# Shaping an antibody interface against an excisionase

The starting design is an antibody Fv whose loops sit against a helix and neighbouring residues of the target, an excisionase from Burkholderiales.

Target: MSKRVKLLDWAERHFDPVPSLWTLRRLVRDGKIEPKPVKVGKCYYVQEDARPIDHNQRQTLLDRVRARKAA

Starting design: VH: QVQLQQSGPELVRPGVSVKISCKGSGYNFTDYEMHWVKQSHAKSLEWIGVFFIFDDSTNYNQKFKGRATMTVDKSSSTAYMELARLTSEDSAIYYCARSVRIYFGLTGMGYWGQGTSVTVSS VL: DIVLTQSPASLAVSLGQRATISCRASESVIDIFGSPMNWFQQKPGQPPKLLISAASRLQSGVPARFIGSGSGTDFSLNIHPVEEDDTAMYFCQQFLNGRATFGGGTKLEIK

Modelled complex:
């Protein structure tokens, strides 16, 4: 798909004001960014066209398990 | 039912280290942050730091950076906080506290251990 | 770090009356998704208990007579009606930018 960028660089394109890195990490943990970011070293990388999602619309339990294992 | 069980009281001399444990049960240990908080006899609460267990990230209060070390053992669902070079000012109750999910990216310290009393005597 | 100033330091309130506790922040406590201002109750010999999160969100199992409000730099906890079980210390706490600080505490006594 599209190029991957660092989590904060992605956030700068999708939020105004930009959330703190700690807030973004919690969004990653909670499955609130689709497609799921991947951790490489100490940094998260995310597809540049990824979107924040409302978790109240329920991701499957399997997707949440995959998100934890992929990190 | 979520429980945080801390190690027992410590009576130590100045200059040594203490390592406090906090065992989490009743939940998936890596799904939440673990905080450490100091409470002195003056009733003041001081945040020591947070361990984001999901990705092993940490953030420390600058006051404690270099003296406090937070670690986790995921296989035993246990968090640790070690405080080095103790002085009488470190005599306090130390708490572990697990985060809760609030709304979209917000959090709080929703579950607390029973506290570990540390007394530094000369 | 953000300094939280609580007032009053102590408060005595008759049963059934209103208790109001203020928390003023040295900087605005606003995140894009809400205000990360929390309120805790602590009874003697017990750990703190989370009452209110995100400035005004009532935690599960906490009576609705606890009402958090405010934004920016000015926050308050209202307790109405005050019950005997409310004798405790109360702390505000912010968690903006991954760093927490606590207010100095307010002692509430029931008369």
């Amino acid at each position: 798909m599209s190029k991957r960028v660092k989590l904060l660089d992605w956030a700068e394109r999708h939020f105004d004001p930009v959330p703190s890195l700690w807030t973004l990490r919690r969004l990653v943990r909670d499955g609130k960014i689709e497609p799921k970011p991947v951790k490489v070293g100490k940094c998260y990388y995310v597809q540049e066209d990824a979107r924040p999602i409302d978790h109240n619309q329920r991701q499957t339990l399997l997707d949440r398990v995959r998100a934890r294992k992929a990190a | 039912q979520v429980q945080l069980q801390q190690s027992g009281p410590e009576l130590v001399r100045p200059g040594v280290s203490v390592k406090i444990s906090c065992k989490g049960s009743g939940y998936n240990f890596t799904d939440y942050e673990m905080h450490w908080v100091k409470q002195s006899h003056a009733k003041s609460l001081e945040w020591i730091g947070v361990f984001f267990i999901f990705d092993d990230s940490t953030n420390y209060n600058q006051k404690f950076k270099g003296r406090a070390t937070m670690t986790v053992d995921k296989s035993s669902s246990t968090a640790y906080m070690e405080l080095a070079r103790l002085t009488s000012e470190d005599s306090a109750i130390y708490y572990c506290a697990r985060s809760v999910r609030i709304y979209f990216g917000l959090t709080g310290m929703g579950y607390w251990g029973q506290g570990t009393s540390v007394t530094v005597s000369s | 770090d953000i300094v939280l100033t609580q007032s009053p330091a102590s408060l005595a309130v008759s049963l059934g009356q209103r208790a109001t506790i203020s928390c003023r922040a040295s900087e605005s406590v606003i995140d894009i998704f809400g205000s990360p201002m929390n309120w805790f109750q602590q009874k003697p010999g017990q750990p703190p208990k989370l009452l209110i999160s995100a400035a005004s969100r009532l935690q599960s199992g906490v009576p609705a007579r606890f009402i958090g409000s405010g934004s920016g730099t000015d926050f308050s906890l209202n307790i109405h009606p005050v019950e005997e079980d409310d004798t405790a210390m109360y702390f505000c706490q912010q968690f903006l930018n991954g760093r927490a600080t606590f207010g100095g505490g307010t002692k509430l006594e029931i008369k």

Numbering runs sequentially along each chain, not by an antibody scheme. Heavy-chain loops surround target W22, R25, R26 and R29, while light-chain CDR-L1 covers target F15, P17, P19 and T23.

All structures and outcomes here are computed predictions, not laboratory measurements. Each trial alters the template, the best design so far, and is compared with it.

## 1. What does light-chain N97D do?

Result: It is expected to make little difference, and the template stays. Whether amide or acid, this CDR-L3 side chain only grazes target S20 and W22, probably too lightly to matter.

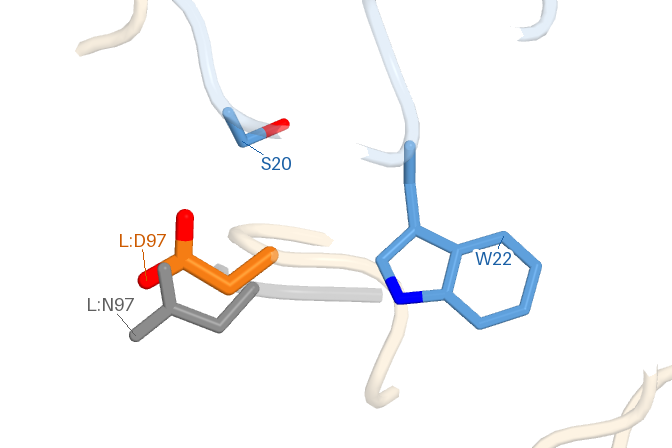
Light-chain N97D with target S20 and W22, showing the old side chain in gray, the new in orange and target residues in blue. Here and below, any dashes link polar atoms that lie close in one sampled model; the text counts only contacts that most of the models share.

## 2. How do heavy-chain N59L and F104Q fare with light-chain F33Y?

Result: Together they are expected to hurt, and are dropped. In the template, heavy-chain N59 meets target W22, heavy-chain F104 meets target L27 and K32, and light-chain F33 covers target F15, T23 and L27. The variant cannot be placed reliably, so the cause is unclear.

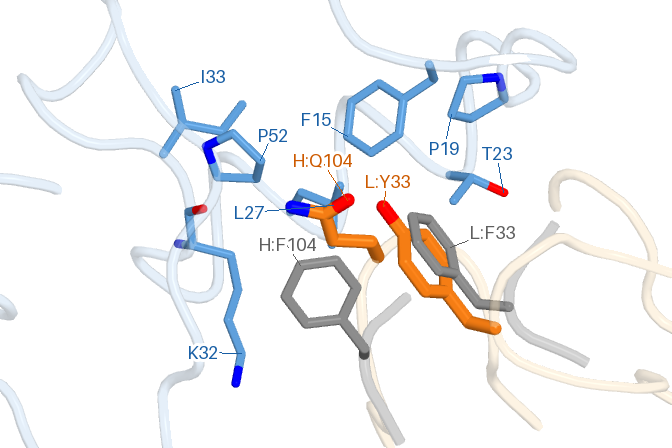
Heavy-chain F104Q and light-chain F33Y, overlaid on the template's pose, with target F15, T23, L27 and K32.

## 3. What about heavy-chain F104D with light-chain I32F?

Result: The pair is expected to help and enters the template. In CDR-H3, aspartate gives up contact with target L27 but forms a salt bridge to target K32. In CDR-L1, the larger phenylalanine keeps target F15, P17 and P19 and adds D16. Neighbouring light-chain D31 gains a hydrogen bond to the target S20 backbone. Charge pairing, aromatic packing against prolines, or both may be responsible.

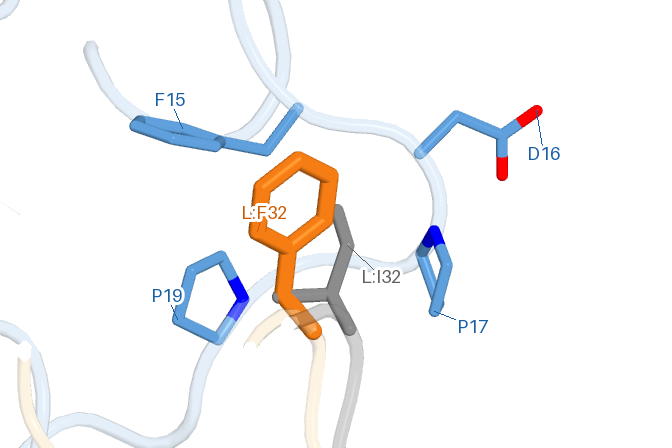
Light-chain I32F with target F15, D16, P17 and P19.

## 4. What follows from heavy-chain F52Y and D104Q plus light-chain D31A?

Result: This set is expected to hurt badly and is discarded. It removes the charge paired with target K32 and the side chain hydrogen-bonding to target S20 and T23, while adding a hydroxyl to a ring lying against the helix. Any of these could matter, and no dependable binding arrangement emerges.

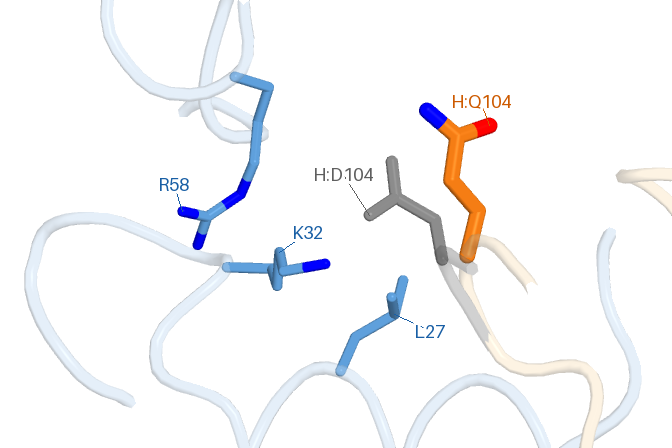
Heavy-chain D104Q, overlaid on the template's pose, with target L27, K32 and R58.

## 5. What does light-chain D31E do?

Result: Expected to help, it is carried forward. The longer CDR-L1 acid still rests against target T23, but here loses contact with target P19 and its hydrogen bonds to target S20 and T23. These contacts do not explain the gain.

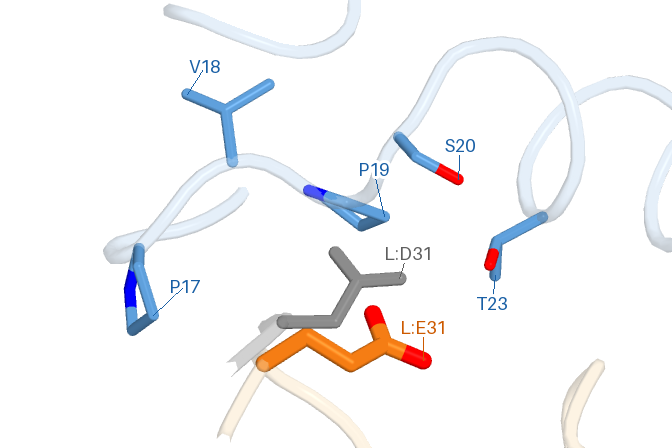
Light-chain D31E with target P19, S20 and T23.

## 6. How does heavy-chain F52M fare?

Result: The change is expected to help and joins the template. This CDR-H2 position keeps target W22, R25 and R26 but lets go of R29. Target W22 gains a hydrogen bond from heavy-chain E33 and contact with light-chain F95, while light-chain N97 settles against target S20. Flexible methionine may let its neighbours fit better than the rigid ring does.

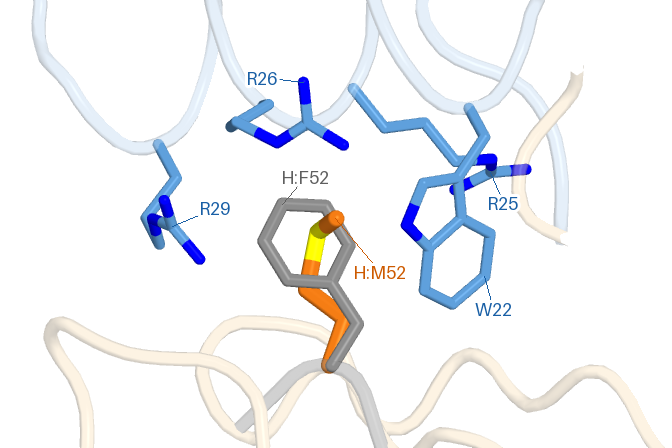
Heavy-chain F52M with target W22, R25, R26 and R29.

## 7. What happens with heavy-chain D55A?

Result: It is expected to hurt, so aspartate stays. Alanine preserves this CDR-H2 position's backbone hydrogen bond to target K39, but loses the salt bridge to target R25 and the hydrogen bond to target Y44. The carboxylate appears to supply something packing alone cannot.

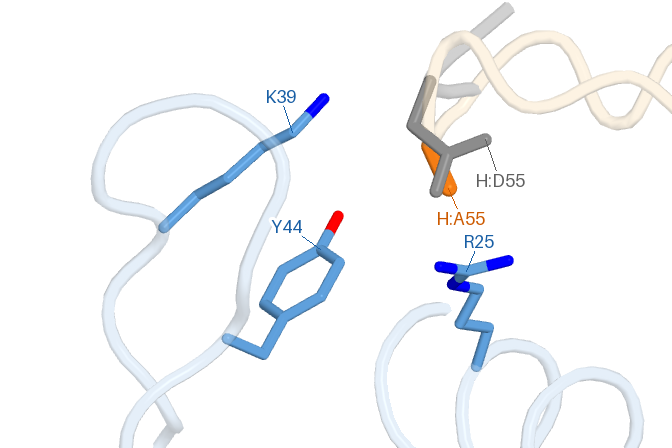
Heavy-chain D55A with target R25, K39 and Y44.

## 8. What about heavy-chain D55M?

Result: Methionine is expected to hurt greatly and is not kept. It touches target R25, V28, R29 and Y44 but makes none of aspartate's polar links, even the backbone bond to target K39. Hydrogen bonds from CDR-H1 to target W22 and R29 also disappear. This wider disturbance may explain why it fares worse than alanine.

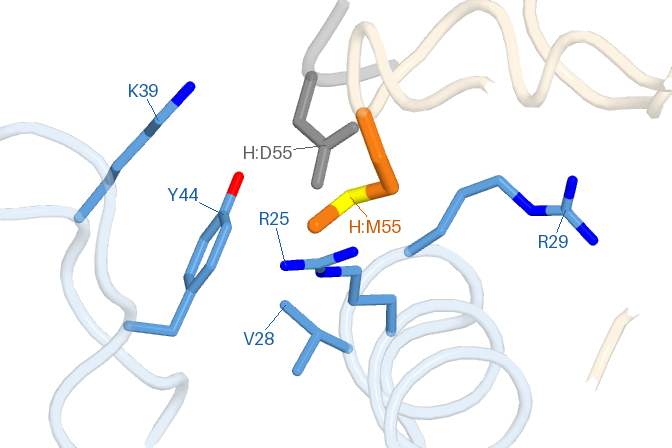
Heavy-chain D55M with target R25, V28, R29, K39 and Y44.

## 9. What does heavy-chain V50A do?

Result: Little effect is expected, and the template stands. The smaller CDR-H2 side chain still reaches target W22, although heavy-chain S57 no longer does. Valine's extra bulk seems dispensable.

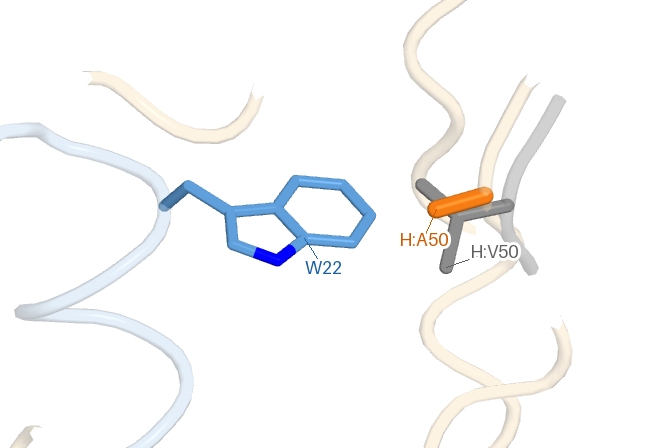
Heavy-chain V50A with target W22.

## 10. How does heavy-chain R101K fare with light-chain R57K and N97D?

Result: The combination is expected to help, and all three are kept. Heavy-chain K101 preserves the CDR-H3 salt bridge to target D30 and remains near the like-charged target R29. Light-chain position 57, in CDR-L2, has no consistent target contact either way, and light-chain position 97 stays against target S20. Elsewhere, heavy-chain T107 gains a hydrogen bond to target R26, while light-chain F95 leaves target W22. No single change can take the credit.

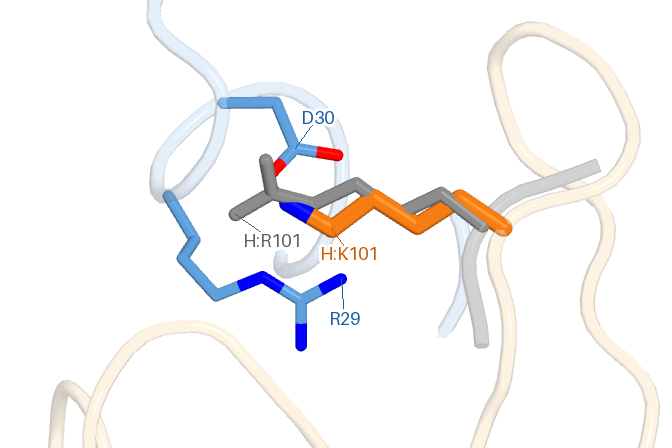
Heavy-chain R101K with target R29 and D30.

## 11. What follows from heavy-chain E33D and G105L?

Result: They are expected to hurt severely and are dropped. In the template, heavy-chain E33 in CDR-H1 forms salt bridges to target R26 and R29 and a hydrogen bond to target W22. Heavy-chain G105 makes a backbone hydrogen bond to target R26. A shorter acid might not reach, and leucine might distort CDR-H3, but the variant's placement is too uncertain to tell.

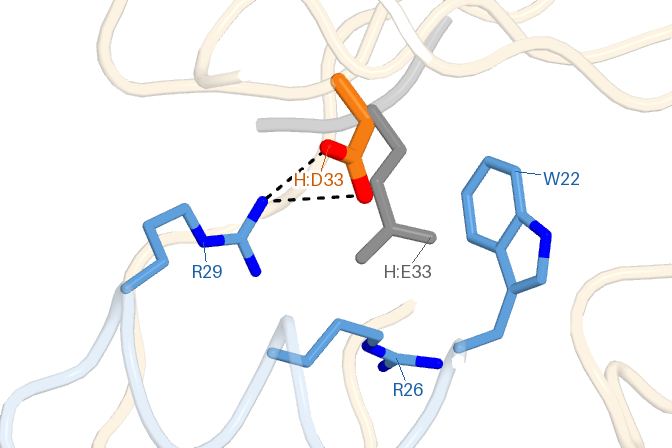
Heavy-chain E33D with target W22, R26 and R29.

## 12. What happens with heavy-chain M52L, K101R and D104Y?

Result: The trio is expected to hurt, leaving the template as it is. Leucine lacks methionine's contact with target R26, and heavy-chain T107 loses its hydrogen bond to that residue. Arginine retains the salt bridge to target D30, with less packing. Tyrosine trades the salt bridge to target K32 for a hydrogen bond to target D54 and contact with target Q57. The losses plausibly outweigh these additions.

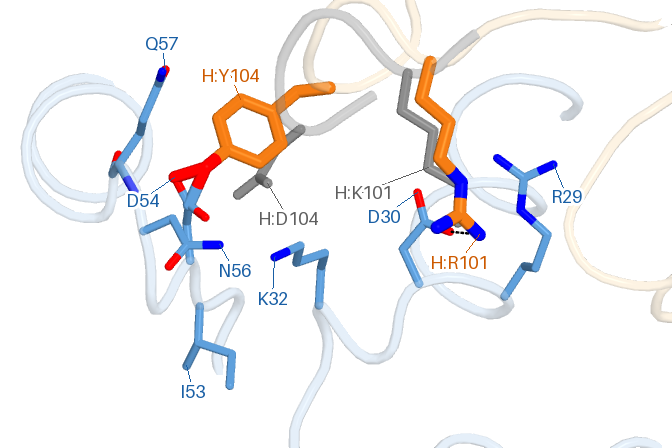
Heavy-chain D104Y and K101R with target R29, D30, K32, D54 and Q57.

## 13. What does heavy-chain E33M do?

Result: This is expected to hurt a great deal, so glutamate remains. The variant has no trustworthy docked position. Methionine offers similar length without the charge, suggesting that glutamate's polar links to target R26, R29 and W22 are central.

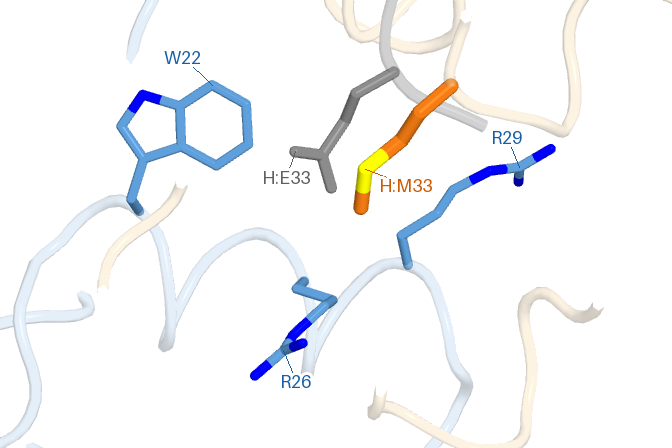
Heavy-chain E33M with target W22, R26 and R29.

## 14. What about heavy-chain M52R with light-chain F32Y?

Result: The pair is expected to hurt sharply and is set aside. The antibody shifts on the target. Where the template's methionine touches target W22, R25, R26 and R29, arginine holds only W22, perhaps repelled by the target's arginines. Tyrosine keeps target F15, D16 and P19 but loses phenylalanine's contacts with target P17 and R64. Either change could contribute.

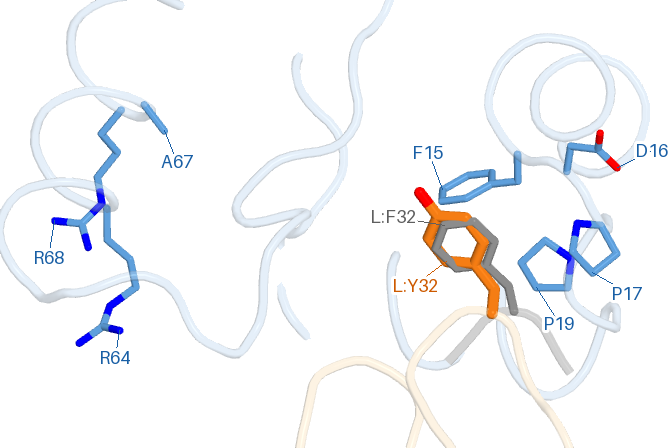
Light-chain F32Y with target F15, D16, P17, P19 and R64.

## 15. How does light-chain G34W fare?

Result: It is expected neither to help nor to hurt appreciably, and is not adopted. The CDR-L1 glycine makes no lasting contact, and tryptophan merely brushes target T23. Light-chain E31 gains hydrogen bonds to target S20 while the loop loses some packing against target D16, P19 and T23, so the effects may cancel.

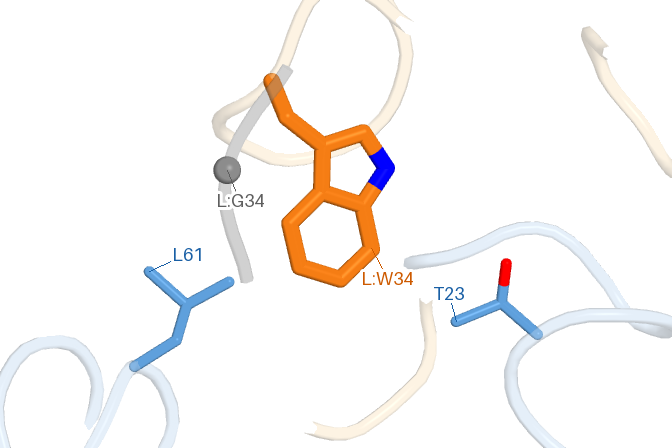
Light-chain G34W with target T23 and L61.

## 16. What follows from heavy-chain E33R, G105L and T107Q?

Result: These changes are expected to hurt heavily, and none is kept. All three original residues engage target R26, and the variant cannot be positioned with confidence. A positive charge facing target R26 and R29 is a plausible cause, though its effect is not isolated.

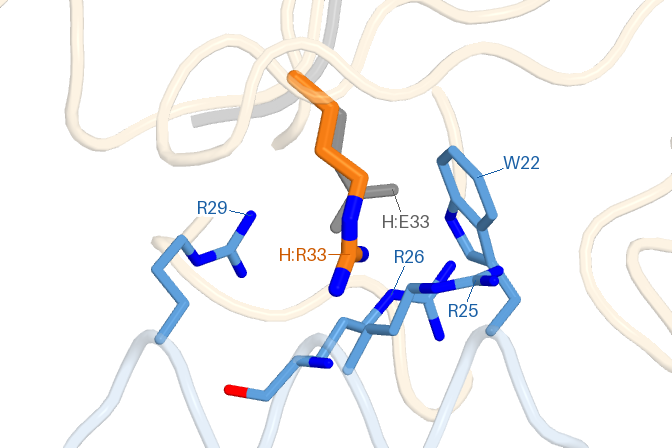
Heavy-chain E33R, overlaid on the template's pose, with target W22, R25, R26 and R29.

## The best design

The template from trial 10 is the best overall, predicted to be far better than the start. It carries heavy-chain F52M, R101K and F104D with light-chain D31E, I32F, R57K and N97D.

Final design: VH: QVQLQQSGPELVRPGVSVKISCKGSGYNFTDYEMHWVKQSHAKSLEWIGVFMIFDDSTNYNQKFKGRATMTVDKSSSTAYMELARLTSEDSAIYYCARSVKIYDGLTGMGYWGQGTSVTVSS VL: DIVLTQSPASLAVSLGQRATISCRASESVIEFFGSPMNWFQQKPGQPPKLLISAASKLQSGVPARFIGSGSGTDFSLNIHPVEEDDTAMYFCQQFLDGRATFGGGTKLEIK

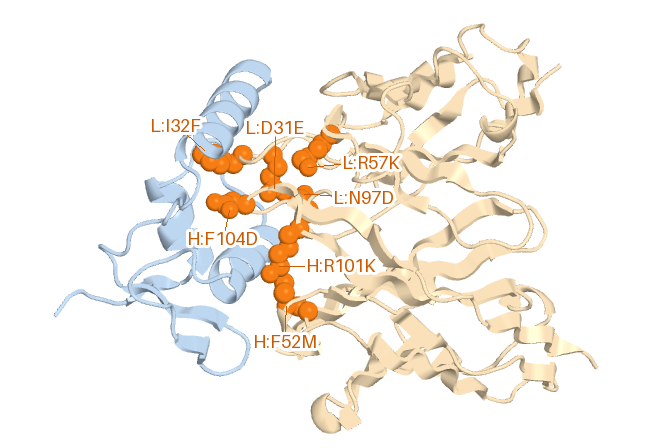
The final complex, with the target pale blue, the binder pale orange and side chains that differ from the start as orange spheres.

## What this target wants

The predictions favor acids facing the target's basic helix: heavy-chain E33 against target R26 and R29, and heavy-chain D55 beside target R25, K39 and Y44. At heavy-chain position 52, they favor flexible, uncharged methionine against target W22 and the arginines. At light-chain position 31, near target T23, they prefer glutamate to aspartate.

With support only from combined changes, they also favor an acid at heavy-chain 104 for target K32, a positive charge at heavy-chain 101 for target D30, and phenylalanine at light-chain 32 over target F15, P17 and P19. Heavy-chain G105 and T107 seem worth preserving beside target R26.

The predictions argue against replacing heavy-chain E33 or D55 with nonpolar residues and, less directly, against putting arginine at heavy-chain 33 or 52. Extra packing appears a poor substitute for well-placed salt bridges and hydrogen bonds.